# Substitutions in a nanobody against a TfoX N-terminal domain protein

The target is a TfoX N-terminal domain-containing protein from Alphaproteobacteria, possibly a single domain of it: MAIDEELSARVRDRLEGLEGLGEKKMFGGLCFLVNGHMVVAVSRRKSGEGSYLFRIGKENADAAKKLGRSEPMVHGGRKMSGFYYVDADDVSDAHFEEWISVAVENAFSLPPKA

The starting binder is a 121-residue nanobody (VHH): QWQLVESGGGLVQAGGSLRLSCTASGRHFSLYGFGWYRQTAGNEREWVAFITSYGTTNYADSVKGRFTISRDNAKNTVYLQMNSLKPEDTAVYYCARAHGRSPDGGGADYWGQGTPVTVSS

Predicted structure:
Amino acid sequence: MAIDEELSARVRDRLEGLEGLGEKKMFGGLCFLVNGHMVVAVSRRKSGEGSYLFRIGKENADAAKKLGRSEPMVHGGRKMSGFYYVDADDVSDAHFEEWISVAVENAFSLPPKA
Amino acid sequence: QWQLVESGGGLVQAGGSLRLSCTASGRHFSLYGFGWYRQTAGNEREWVAFITSYGTTNYADSVKGRFTISRDNAKNTVYLQMNSLKPEDTAVYYCARAHGRSPDGGGADYWGQGTPVTVSS
Repeated sequence: MAIDEELSARVRDRLEGLEGLGEKKMFGGLCFLVNGHMVVAVSRRKSGEGSYLFRIGKENADAAKKLGRSEPMVHGGRKMSGFYYVDADDVSDAHFEEWISVAVENAFSLPPKA
Repeated sequence: QWQLVESGGGLVQAGGSLRLSCTASGRHFSLYGFGWYRQTAGNEREWVAFITSYGTTNYADSVKGRFTISRDNAKNTVYLQMNSLKPEDTAVYYCARAHGRSPDGGGADYWGQGTPVTVSS
């Protein structure tokens, strides 16, 4: 698997220096974590589309609705609460910032994993 | 490291207004939530208001409709506009970097030193 360097660099640059930041290969791409909790995973599909998978938490579904242009993660026909796919090639800079903000706040709200 | 410095406290008559400021130093201000808390001598800190990194606000029932929390990410500053002040609002006011709303302060990891507010009748 090849990690998309440009998309990953965008997220890494935005999060650089954040307390508890970590990286891990997951979900067919590169996952960024805060205190061991997923914030966002970055991948590129075989068809060429860049994708963010944000973890904003089930409590923040209204934020996803207001931001729009996202799809809830579905696994085995089941909606995975608090996880949203966003087209990395379509999201505006302003919406990217909001997605990052909600996801980081969610990760900080959880007990640290290490 | 993170530091938070409150200002704008003072003496004001009941019915008056004050605007508190909390200026933060630290990276990624726009990614954190912040809260205001207040404390009188011999009592636990009382949560007052919270603002998320993306601008959603929540208030304690005792201040709802009178206080407004806001933020200016360009200035790394959080504000508390306090209107229709009552003697019961007399306290030392603290801002905190917080992770979600936390009435007991358990989700706060950095605190300011506080700014005293006195509301005279």

The site has two main parts. Target R14 and L15 end a helix and lead into a loop, E16 to E19, while a helical stretch from E97 to S109 mixes glutamates with hydrophobic residues such as V102 and F108. Target N60, A63 and K66 also belong to this surface.

Numbering is sequential along each chain and follows no antibody scheme. All structures and outcomes here come from computational prediction, and none has been measured. Each variant is compared with the baseline, the best design up to that point.

## Variant 1: L31M and R97Y

Combining L31M in CDR1 with R97Y in CDR3 is predicted to diminish binding. A branched hydrophobic side chain becomes a more flexible one, and a positive charge gives way to an aromatic ring. Neither this variant nor the starting design can be placed reliably on the target, so contacts cannot explain the difference. The start remains the baseline.

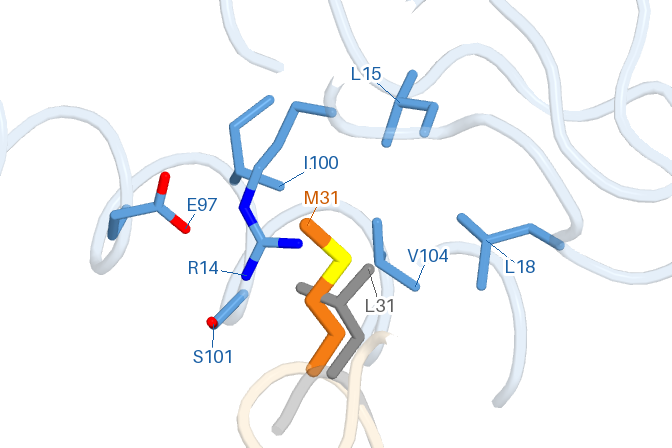
L31M is shown with target R14, L18, I100 and V104, the old side chain in gray, the new one in orange and target residues in blue. These views use one predicted model apiece and draw its polar contacts as dashes; the text goes by what most predictions agree on, which may be fewer bonds.

## Variant 2: F50A and H99F

With F50A in CDR2 and H99F in CDR3, predicted binding is reduced. The first substitution removes an aromatic ring, and the second replaces a polar ring with a nonpolar one. The binding mode is again uncertain both before and after, leaving no structural explanation, and neither substitution is kept.

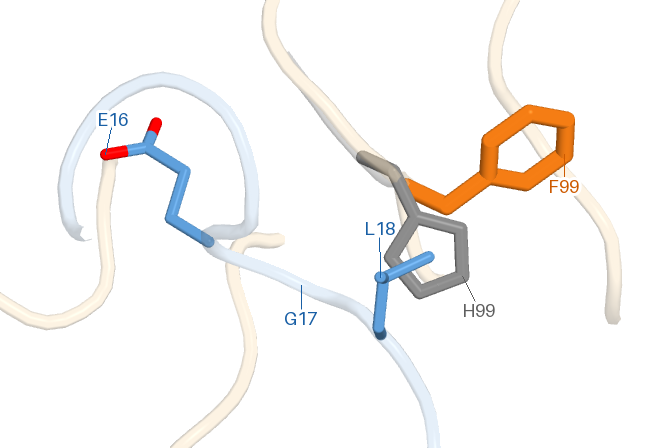
H99F is shown with target E16, G17 and L18, with the old binder laid onto the new pose.

## Variant 3: G55R and H99K

G55R in CDR2 and H99K in CDR3 are together predicted to boost binding greatly. The nanobody now takes up a defined position, in which its K99 forms a salt bridge with target E19 and rests against target F108. Lysine suits that spot, offering a charged tip to the carboxylate and a hydrocarbon stem to the ring.

Binder R55 has no consistent partner, though extra positive charge could help near an acidic surface. The contacts point toward K99, but the two effects are not separated. Both substitutions enter the new baseline.

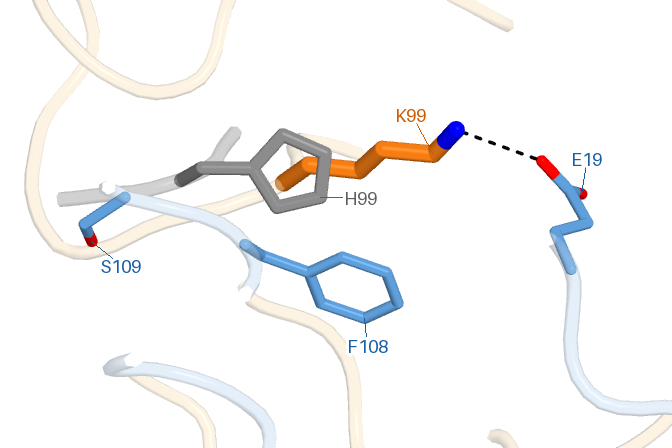
H99K is shown with target E19, F108 and S109.

## Variant 4: H28Q and S30E

The CDR1 pair H28Q and S30E is computed to be strongly unfavorable. In the baseline, binder H28 lies against target L15 and L18 and hydrogen bonds to R14 and the backbone of E16. Binder S30 also hydrogen bonds to target R14.

Glutamate might seem a natural partner for that arginine, but it is longer than serine and brings negative charge toward a site rich in glutamates, which may be the problem. The variant has no dependable pose in which to check this, and it is dropped.

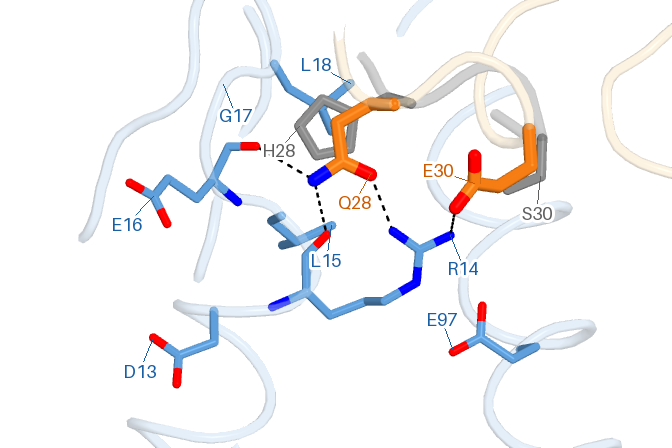
H28Q and S30E are shown with target D13 through L18 and E97.

## Variant 5: R97N and K99R

With R97N and K99R in CDR3, the nanobody is predicted to bind much more weakly. Both original residues form salt bridges with target E19. Asparagine gives up the charge at position 97, while arginine keeps it at 99 with a bulkier tip. Disturbed pairing with E19 is a plausible cause, although the variant's placement is too uncertain to confirm it. The baseline stands.

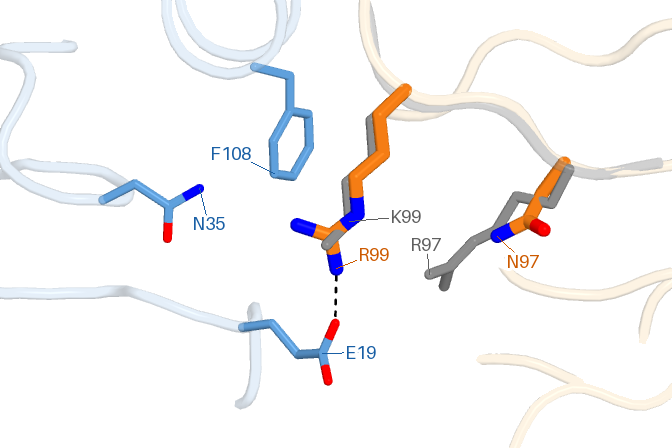
R97N and K99R are shown with target E19, N35 and F108.

## Variant 6: S30R and F50L

S30R in CDR1 with F50L in CDR2 is predicted to destabilize the complex severely, and no clear binding mode remains. Binder S30 hydrogen bonds to target R14, so an arginine here would plausibly bring both crowding and repulsion. Binder F50 only grazes target E105, but it might help support the nanobody's own loops. Neither substitution is retained.

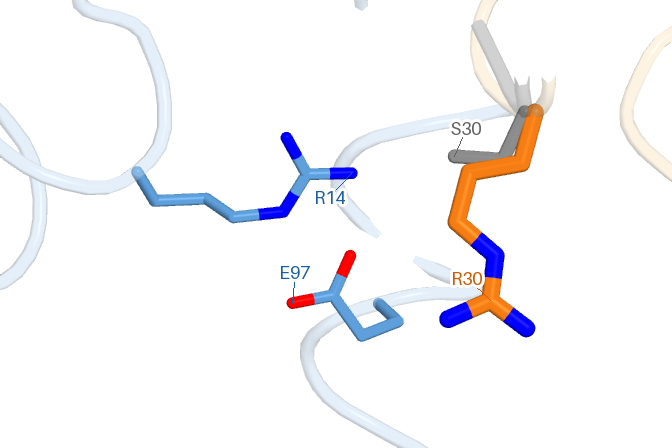
S30R is shown with target R14 and E97.

## Variant 7: H28R and S30H

For H28R and S30H, both in CDR1, predicted binding is sharply reduced. The original residues each hydrogen bond to target R14. The substitutions put a like charge and a larger ring beside that arginine, which may spoil a close fit. The new contacts cannot be read with confidence, and the baseline is unchanged.

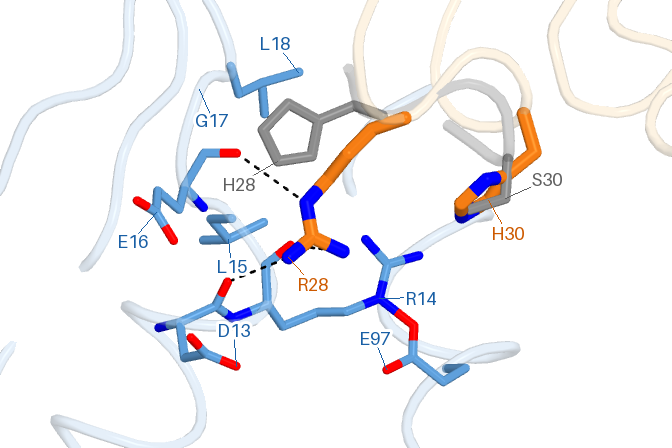
H28R and S30H are shown with target D13 through L18 and E97.

## Variant 8: Y54H and G100A

Y54H in CDR2 and G100A in CDR3 are predicted to diminish binding greatly. Binder Y54 hydrogen bonds to target N60 and leans on V102 and E105, a span the smaller histidine may not cover. Binder G100 just brushes target E105, F108 and S109, where even a methyl group could crowd the helix or restrict the loop's backbone. The pose becomes unreliable, and the pair is discarded.

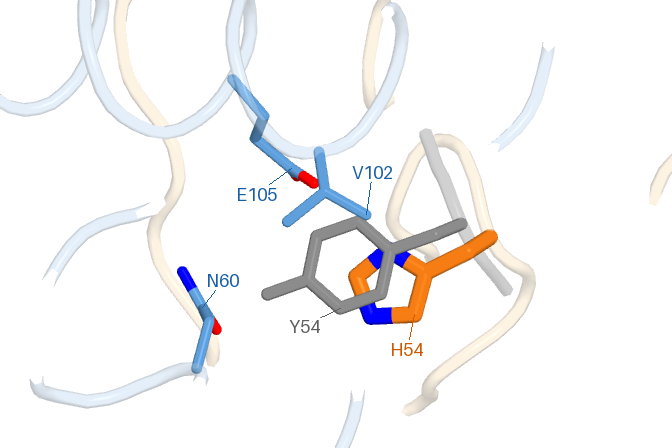
Y54H is shown with target N60, V102 and E105.

## Variant 9: Y32R and T52N

Pairing Y32R in CDR1 with T52N in CDR2 is computed to be highly unfavorable. Binder Y32 sits against target L18 and F108, a hydrophobic patch that probably suits a ring better than a charged group. Binder T52 contacts target E105, and asparagine lacks its methyl-bearing branch. Either change could explain why the nanobody no longer settles into a clear position, and both are dropped.

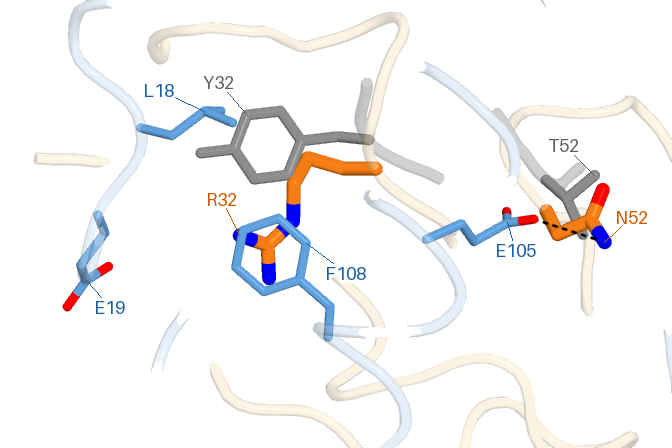
Y32R and T52N are shown with target L18, E19, E105 and F108.

## Variant 10: H28Q and K99W

With H28Q in CDR1 and K99W in CDR3, the nanobody is predicted to bind more weakly, although it keeps a defined pose. Binder Q28 preserves hydrogen bonds to target R14 and the E16 backbone, reaches the R14 backbone too, and still touches L18, but loses L15. Binder W99 stays against target F108 but cannot form the salt bridge with E19.

Elsewhere, binder R27 gains contact with target G17, while binder Y110 hydrogen bonds to target E19 and binder Y32 to its backbone. These gains apparently fall short, so the baseline stays. Since the pose survives H28Q here, S30E looks the likelier cause of its loss in variant 4, though neither is tested alone.

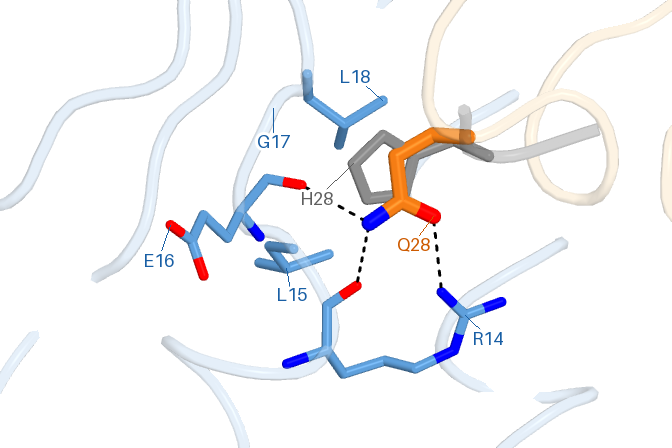
H28Q is shown with target R14, L15, E16, G17 and L18.

## Variant 11: S53Y and G100T

S53Y in CDR2 and G100T in CDR3 are predicted to destabilize the complex greatly. Binder S53 lies close to the target helix, hydrogen bonding to the S101 backbone and, through both side chain and backbone, to E105. Binder G100 skims the same helix. Both replacements are considerably larger, so crowding is a reasonable guess, with no trustworthy pose to verify it. Neither is carried forward.

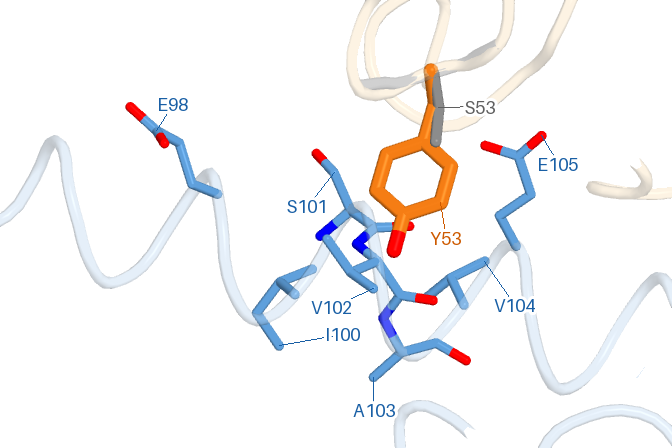
S53Y is shown with target E98 and I100 through E105, with the variant laid onto the earlier design's pose.

## Variant 12: R27Y and H28Y

After the adjacent CDR1 substitutions R27Y and H28Y, predicted binding is much reduced. Both original residues hydrogen bond to the backbone of target E16, and binder H28 also fits against target R14, L15 and L18. Tyrosine keeps an aromatic ring at position 28 but has a different length and hydrogen-bonding geometry, which may not suit this turn. The binding mode becomes uncertain, and the baseline holds.

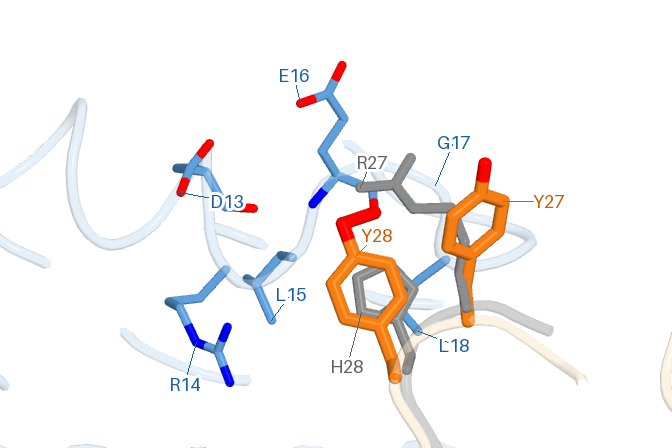
R27Y and H28Y are shown with target D13 through L18.

## Variant 13: S30H and Y54D

S30H in CDR1 with Y54D in CDR2 is computed to be very unfavorable. Histidine again replaces the small hydrogen-bonding partner of target R14. Aspartate removes the ring that covers target V102 and puts negative charge near target E105, where repulsion would be expected. These remain inferences because the variant cannot be placed reliably, and it is set aside.

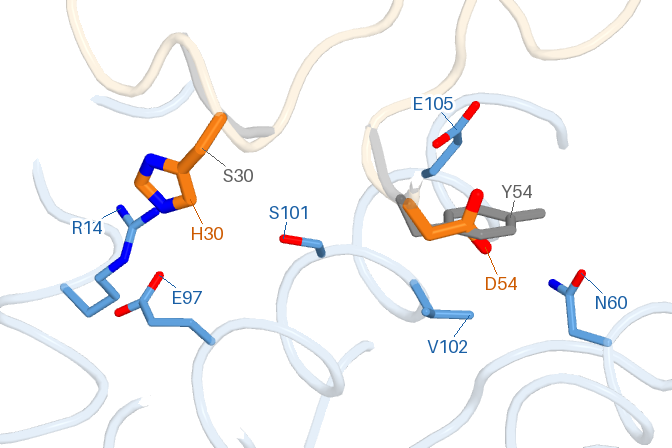
S30H and Y54D are shown with target R14, N60, V102 and E105, with the variant laid onto the earlier design's pose.

## Variant 14: R27V and T52K

R27V in CDR1 and T52K in CDR2 are predicted to diminish binding sharply. Valine cannot reproduce the side-chain hydrogen bond from binder R27 to the target E16 backbone. Lysine could in principle pair with target E105, but binder T52 already touches that residue, so a long chain may not fit. No convincing pose emerges, and the pair is not kept.

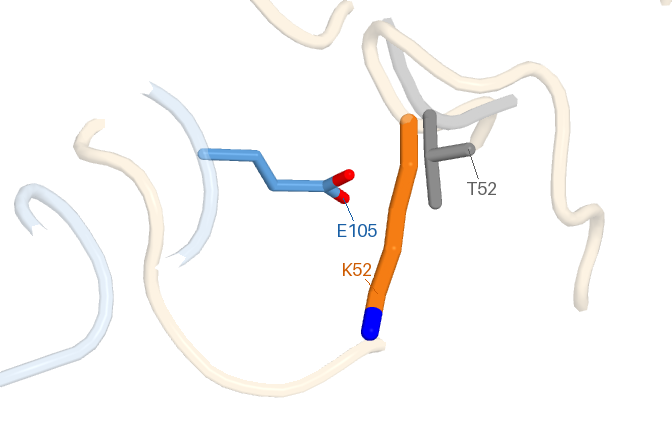
T52K is shown with target E105.

## Variant 15: R97A and G100S

With R97A and G100S in CDR3, the nanobody is predicted to bind far more weakly, and its position is no longer well defined. Alanine cannot make the salt bridge to target E19, and serine adds a side chain beside target E105, F108 and S109. Either could also reshape CDR3. The baseline remains variant 3.

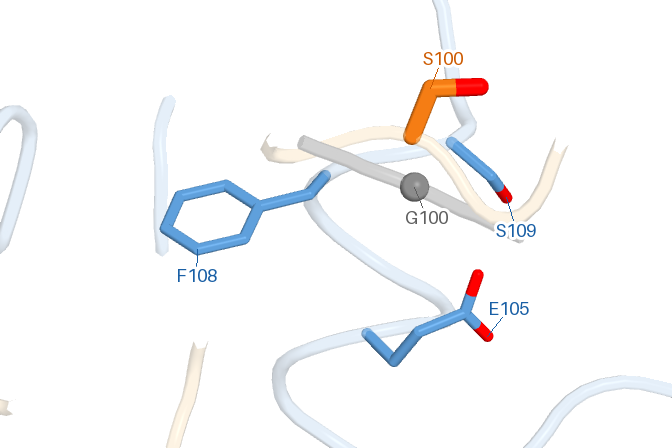
G100S is shown with target E105, F108 and S109.

## Variant 16: S30T and S53V

S30T in CDR1 and S53V in CDR2 are predicted to stabilize the complex greatly. Binder T30 adds a methyl group while keeping the hydrogen bond to target R14. Binder V53 gives up the serine's side-chain hydrogen bonds, retains the backbone one to target E105, and nestles against target S101, V102 and E105. Compact, branched side chains may fill space that the larger residues tried here overrun, though the gain cannot be assigned to either substitution.

Meanwhile, binder Y32 loses contact with target L18, and binder R97 loses its salt bridge with target E19. That bridge therefore seems dispensable in this setting and may not explain variants 5 and 15. Both substitutions are kept.

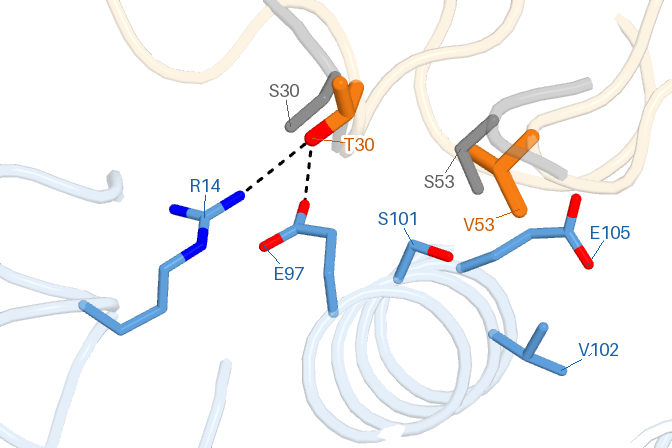
S30T and S53V are shown with target R14, E97, S101, V102 and E105.

## The final design

The best design is variant 16, which carries S30T, S53V, G55R and H99K: QWQLVESGGGLVQAGGSLRLSCTASGRHFTLYGFGWYRQTAGNEREWVAFITVYRTTNYADSVKGRFTISRDNAKNTVYLQMNSLKPEDTAVYYCARAKGRSPDGGGADYWGQGTPVTVSS

It is predicted to bind far more tightly than the start, with moderate confidence in the modelled interface.

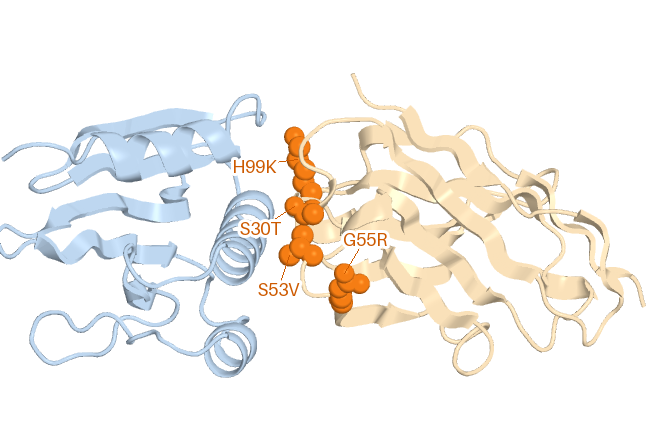
The whole final complex is shown with the target in pale blue, the binder in pale orange and the side chains that differ from the start as orange spheres.

## What this target wants from a binder

In CDR1, the predictions favor histidine at 28 and a small hydroxyl residue at 30 beside target R14, with binder R27 reaching the target E16 backbone. Binder L31 supplies hydrophobic contact across target R14, L18, I100, S101 and V104, and binder Y32 meets target F108.

In CDR2, they favor a compact valine at 53 against the target helix and tyrosine at 54, which in the final model lies against target A63, K66, E98 and V102. In CDR3 they favor positive charge: binder K99 pairs with target E19 beside F108, while binder R101 pairs with target E105 and hydrogen bonds through its backbone to S109.

The predictions disfavor bulky residues at binder positions 30 and 53, acidic ones at 30 and 54, and replacement of R97 or G100. A complementary charge nearby is no guarantee of improvement, as the variants with S30E and T52K illustrate. Because every substitution is tested in a pair, these preferences for individual positions remain inferences.